Minibinder design against a Paenibacillus DUF1871 protein

The target is a DUF1871 domain-containing protein from Paenibacillus, and the sequence used may be just one domain of it.

Target sequence: MDKNLNEIKEIINEWNPIKIEPLLDDEYTVEVQLINDYLQKHEDITFSDLGEKINDIFDNKFKGYFIKTEESFYIAKKILKTK

Starting binder, 94 residues: SKSFKEKLELGKELAKAGADYAVKNAKNEDELVPMLILRAAKLLEYLGIEDPKQIEKFIEVFWNAAVEAYKARKGKDLKPEDFERFKKDVNKLQ

The two are predicted to dock like this:
Amino acid sequence: MDKNLNEIKEIINEWNPIKIEPLLDDEYTVEVQLINDYLQKHEDITFSDLGEKINDIFDNKFKGYFIKTEESFYIAKKILKTK
Amino acid sequence: SKSFKEKLELGKELAKAGADYAVKNAKNEDELVPMLILRAAKLLEYLGIEDPKQIEKFIEVFWNAAVEAYKARKGKDLKPEDFERFKKDVNKLQ
Repeated sequence: MDKNLNEIKEIINEWNPIKIEPLLDDEYTVEVQLINDYLQKHEDITFSDLGEKINDIFDNKFKGYFIKTEESFYIAKKILKTK
Repeated sequence: SKSFKEKLELGKELAKAGADYAVKNAKNEDELVPMLILRAAKLLEYLGIEDPKQIEKFIEVFWNAAVEAYKARKGKDLKPEDFERFKKDVNKLQ
């Protein structure tokens, strides 16, 4: 697995925003790939932009079971630190 | 890639674990049904089950695991309206 993808995966798994249990190691593979794809298209992205994208990914995916949250911006900061 | 039979065999094990966790940890049916919906929807994605007939079969398999866990732990049957909400919302999340 790509090192950047694995680091994003670990951050998203630790966050577990929809509280899936038992949590599978590759549970959020789709979301992680979408985040990584966005990062590759947008060099010098801010945590604000990435946090909004993370909120959009999960809100679109889990319609009514995920509420956009300030946590996504903290997660974005974590992800950007691993670059 | 795995056949549907292989996906369903693994899916039954994961459904049992997920349903049992939800039944054990939810305070009531209002908490339980959302937990079941989210676990089932993510398992369908994890297993790569995309065919509508196969999705309906998995929904039944998952719900049966929940019924068994609920009966075992609470001594009761789940309500029919809970199944209707579960089925509707799992499909909506696909």

The site combines target loop residues I18, I20, E21, P22, L24, D26, F62, K63 and Y65 with helical residues E27, Y28, V30, E31 and K61. The binder meets it mainly with helix 2, flanked by helices 1 and 4. All structures and outcomes here are computed, with binding judged by a predicted interface score and no lab measurement. Each variant is compared with the parent sequence, meaning the best design up to that point.

The swaps Y21F, L38W and D89L together rank far worse. In the parent, binder Y21 rests against target E21, L38 against target I18 and Y65, and D89 hydrogen bonds to Y65. The variant gives up two polar groups and enlarges a packed side chain, but it has no reliable modelled pose, and no single swap can be blamed.

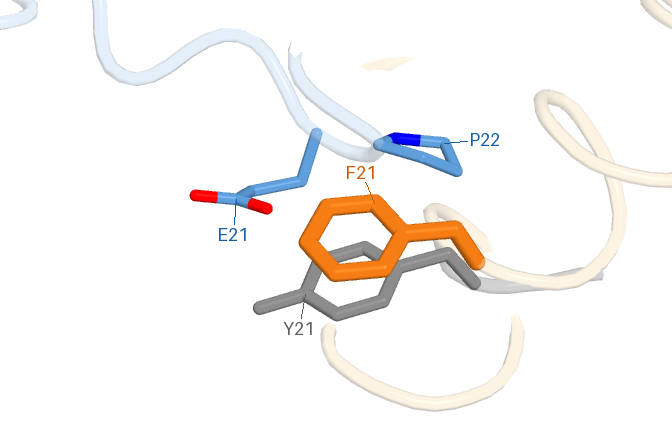
Y21F near target E21 and P22, overlaid on the parent's pose, with the old side chain gray, the new one orange and target residues blue. These views use one predicted model apiece and draw its polar contacts as dashes; some don't hold up in repeat predictions, and the text doesn't count them.

G18L, in helix 1, is far inferior by the score. Binder G18 only grazes target E21 and P22, and with leucine there the model cannot place the binder confidently. The added bulk may be hard to accommodate in this parent.

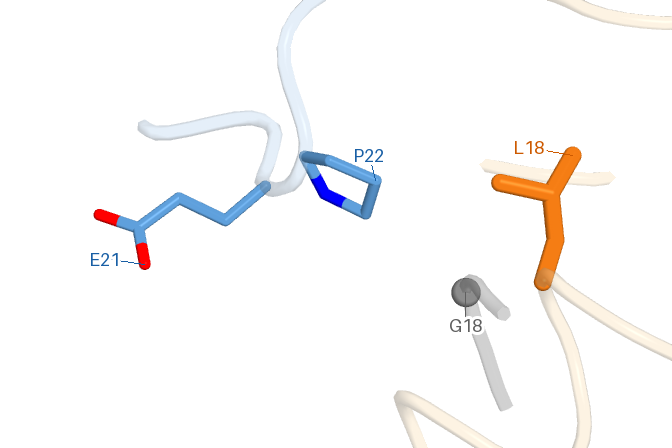
G18L beside target E21 and P22.

E56D, in helix 3, ranks better and joins the parent sequence. Neither acid makes a lasting target contact. Elsewhere, binder L14 now packs against target P22 and L24, and binder A17 against P22. The benefit is presumably indirect, perhaps through the way helix 1 settles on the loop.

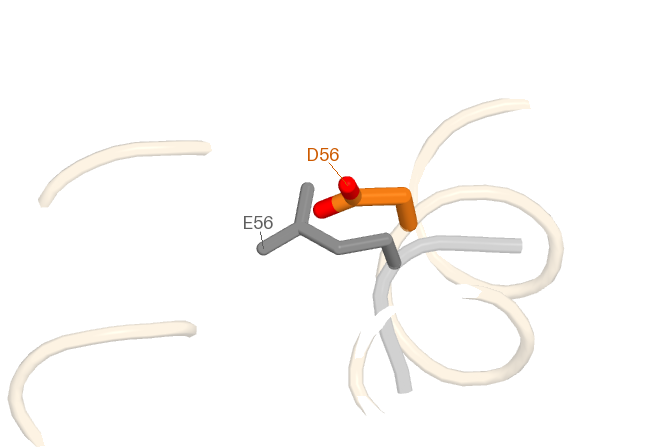
E56D, with no target residue near enough to be drawn.

Combining A17V, I37L and K42Y is expected to reduce affinity greatly, and leaves no dependable pose. Binder A17 had touched target P22, and I37 target Y65. Binder K42 had lain against target I20, E27, Y28 and F62, hydrogen bonding to the E27 backbone and forming a salt bridge with E31. Tyrosine cannot supply that charge, a plausible cause, though the other swaps may contribute.

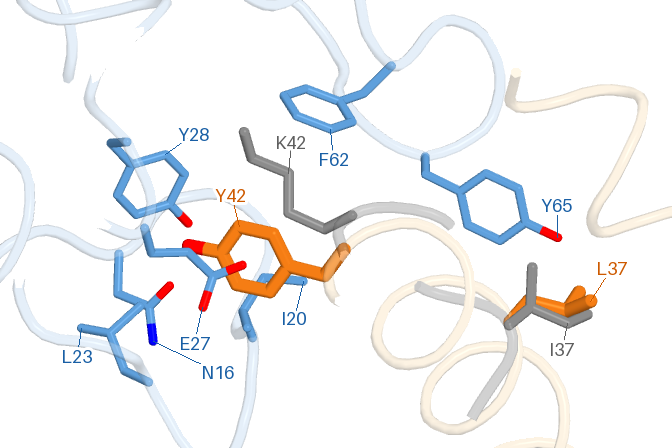
K42Y and I37L overlaid on the parent's pose, with target N16, I20, L23, E27, Y28, F62 and Y65.

Y46R, in helix 2, is inferior by the score. Binder Y46 packs against target L24 and D26 and hydrogen bonds to D26. Arginine keeps the L24 contact and forms a salt bridge with D26, but no longer packs against it. The ion pair apparently does not make up for the ring's fit.

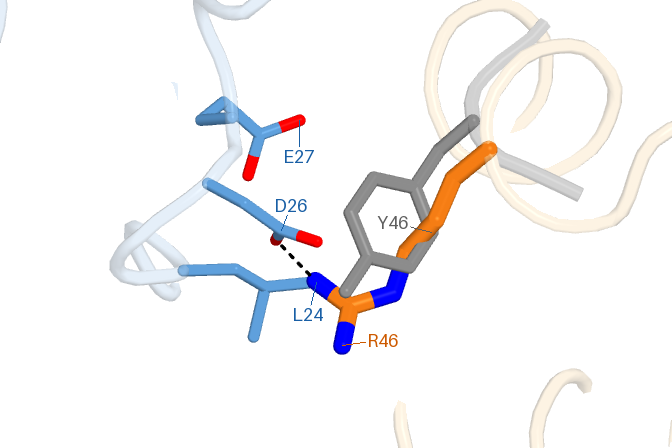
Y46R with target L24, D26 and E27.

G18L, now on the parent carrying D56, again ranks far worse. The glycine's faint contact with target E21 and P22 once more gives way to an uncertain pose, so D56 alone does not make leucine acceptable.

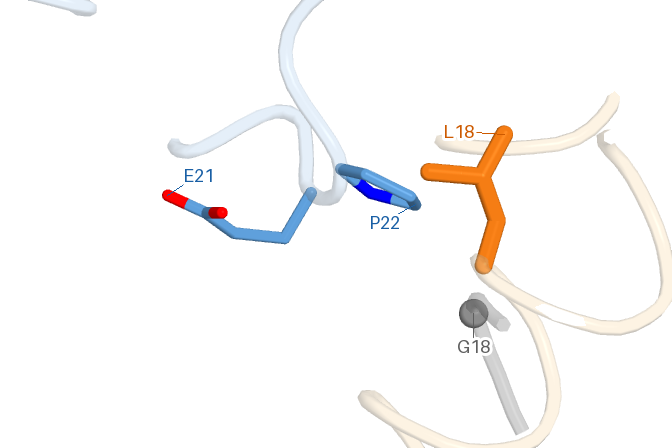
G18L overlaid on the parent's pose, near target E21 and P22.

A17Q is expected to enhance affinity and is carried forward. Both side chains sit against target P22 from helix 1. Glutamine may cover more of the proline while leaving its amide in water, although the contacts show no new partner.

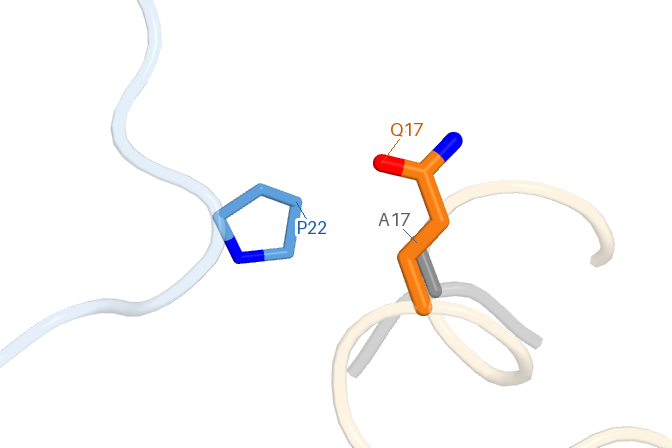
A17Q against target P22.

Q17Y ranks far worse. Tyrosine still meets target P22, and binder Y21 now does too, but binder L14 loses target P22 and L24, and binder K42 loses target Y28. The large, rigid ring seems to keep its own contact at the expense of packing elsewhere.

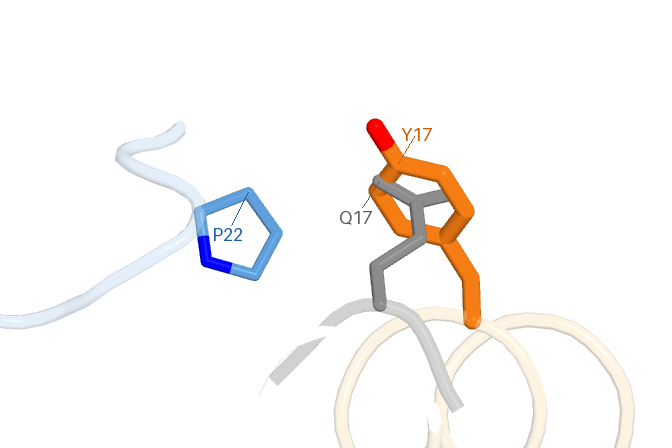
Q17Y against target P22.

P34D, in helix 2, is superior by the score and enters the parent sequence. Aspartate lies against target Y65 as proline did, and binder E45 gains packing against its salt bridge partner, target K61. Aspartate often suits the start of a helix, which may help here, but the contacts do not establish the cause.

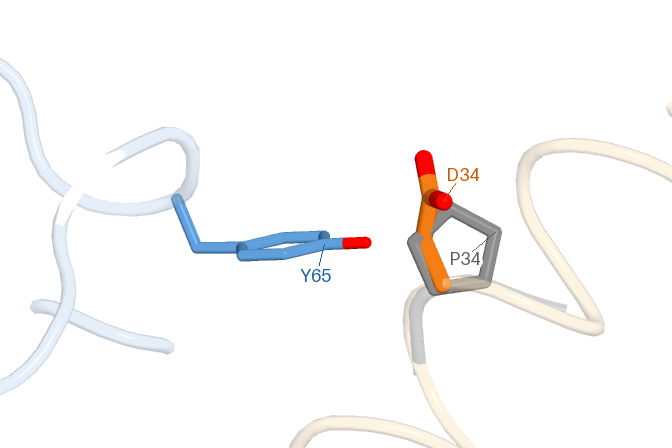
P34D beside target Y65.

K92N, in helix 4, leaves the score essentially unchanged and is not kept. Binder K92 only brushes target K63, and asparagine has no consistent contact, so this edge position appears to contribute little.

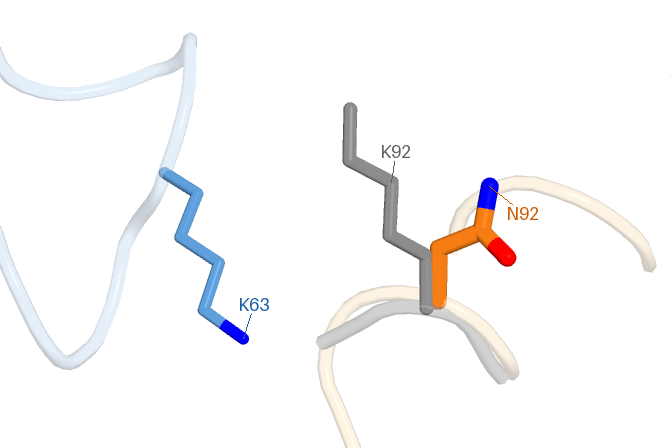
K92N near target K63.

L38M is expected to reduce affinity. Binder L38 sits against target I18 and Y65, and methionine keeps both while also reaching F62. The extra contact brings no advantage, perhaps because compact, branched leucine fits this hydrophobic patch better than a flexible chain.

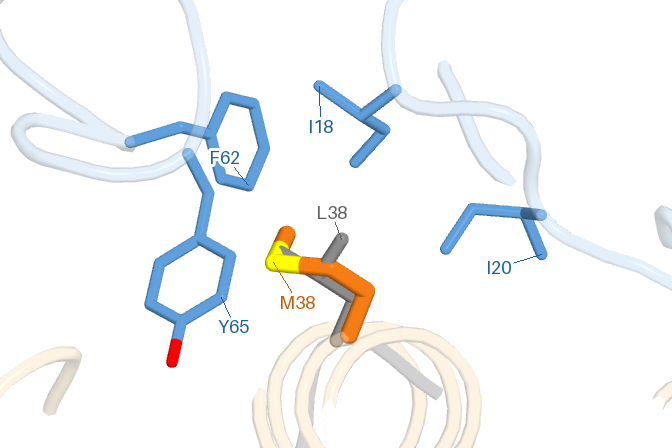
L38M among target I18, I20, F62 and Y65.

Together, D34E, L38F and R39Q are far inferior by the score, and the binder's placement becomes uncertain. Binder D34 and L38 had both touched target Y65, with L38 also on I18. Binder R39 had packed against target I20, hydrogen bonded to the P22 backbone and paired with E27. Losing that salt bridge or crowding position 38 could each be responsible.

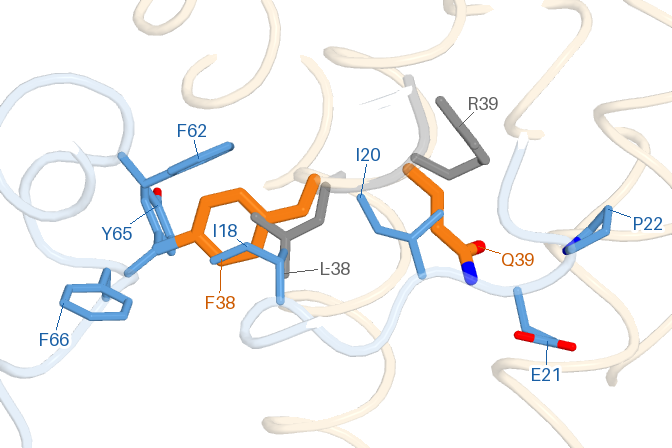
R39Q and L38F with target I18, I20, E21, P22, F62, Y65 and F66.

G18L with D82N and D89E ranks better, and all three swaps pass into the parent sequence. Binder L18 now packs against target E21, which glycine hardly reached. In helix 4, E89 keeps the hydrogen bond to target Y65, and position 82 has no stable target contact before or after. Since G18L alone ranked far worse twice, its effect seems to depend on context: either the companion swaps or the Q17 and D34 acquired since. None of the three can be credited separately.

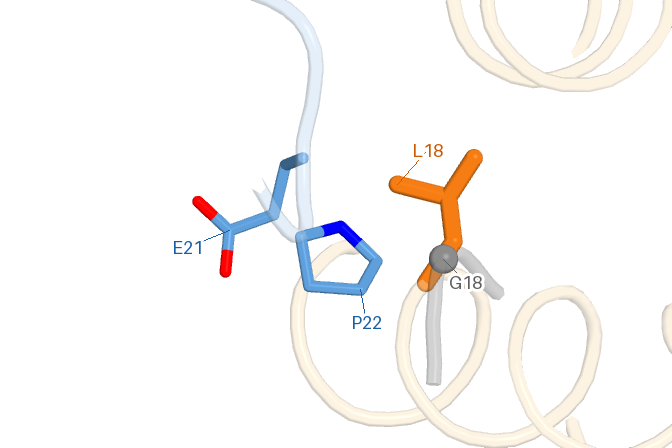
G18L with target E21 and P22.

The combination of L43F, E45R and L93F is expected to reduce affinity sharply and yields no trustworthy pose. Binder L43 had been marginally in contact with target L24, and L93 had packed against target F62 and Y65. Binder E45 had touched target V30 and paired with K61, despite lying near E31. Arginine would put like charges together at K61, and the phenylalanines add bulk, but these effects cannot be separated.

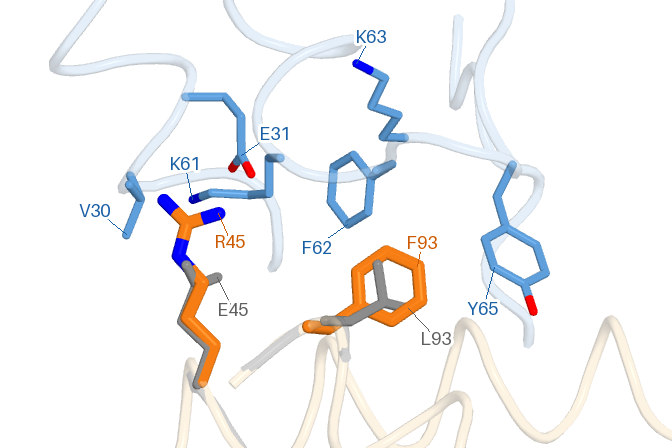
L93F and E45R overlaid on the parent's pose, with target V30, E31, K61, F62, K63 and Y65.

E89R ranks worse. The hydrogen bond from binder E89 to target Y65 gives way to a glancing contact, and binder L38 loses target I18. A carboxylate can accept a hydrogen bond from the tyrosine hydroxyl and arginine cannot, which may explain the looser packing.

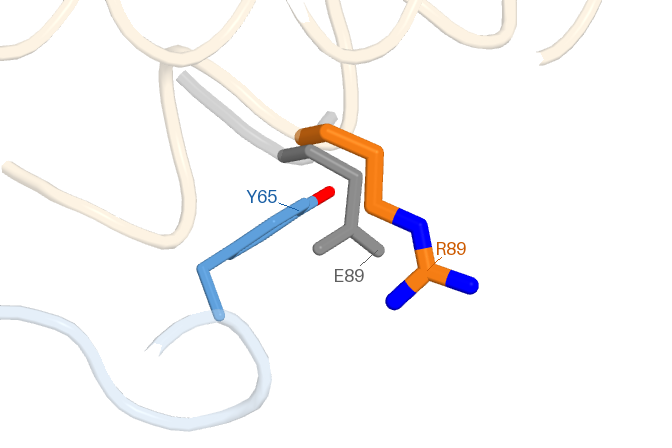
E89R near target Y65.

Q17M, D34Y and E89S together are far inferior by the score, with no confidently modelled complex. Binder Q17 had rested on target P22, while D34 and E89 both met target Y65. Serine is probably too short to keep the hydrogen bond, and a ring at 34 may crowd Y65, but neither swap is tested alone.

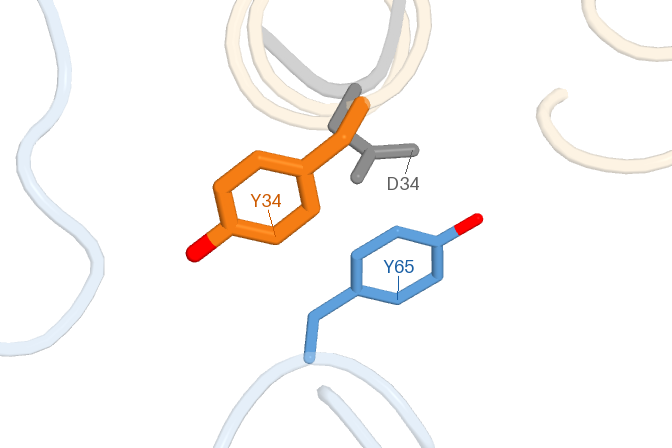
D34Y overlaid on the parent's pose, beside target Y65.

The best design overall carries A17Q, G18L, P34D, E56D, D82N and D89E. It ranks far better than the start, and its interface is predicted with confidence.

Final sequence: SKSFKEKLELGKELAKQLADYAVKNAKNEDELVDMLILRAAKLLEYLGIEDPKQIDKFIEVFWNAAVEAYKARKGKDLKPENFERFKKEVNKLQ

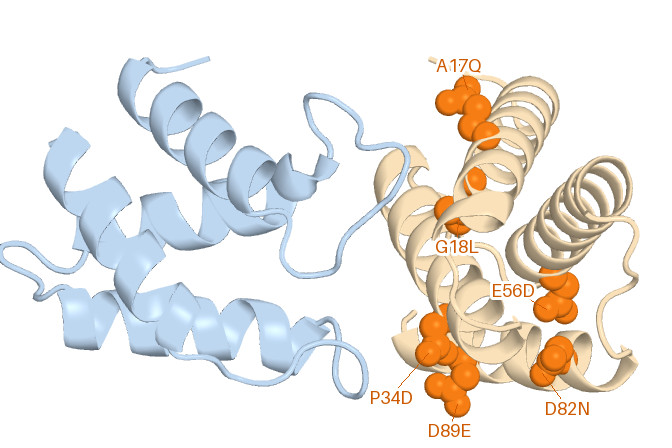
The final complex, with the target pale blue, the binder pale orange and side chains that differ from the start as orange spheres.

For this target, the predictions favor a helix 2 that combines packing with matched charges. Binder R39 and K42 pair with target E27 and E31 and hydrogen bond to the target backbone, while binder E45 pairs with target K61. These three were changed only alongside other swaps, so their importance is inferred largely from their contacts. At binder position 46, tyrosine is preferred to arginine against target L24 and D26.

Around target Y65, the favored binder has aspartate at 34, aliphatic I37, L38 and L93, and an acid at 89 for the hydrogen bond. Along the target loop from E21 to L24, it offers L14, a medium-sized, flexible Q17, Y21 and, in a suitable background, L18. Aspartate at 56 is favored despite lying away from the interface.

The predictions argue against tyrosine at binder position 17, methionine at 38, arginine at 46 or 89, and leucine at 18 without supporting changes. They also discourage combinations that add aromatic bulk while removing a salt bridge or hydrogen bond.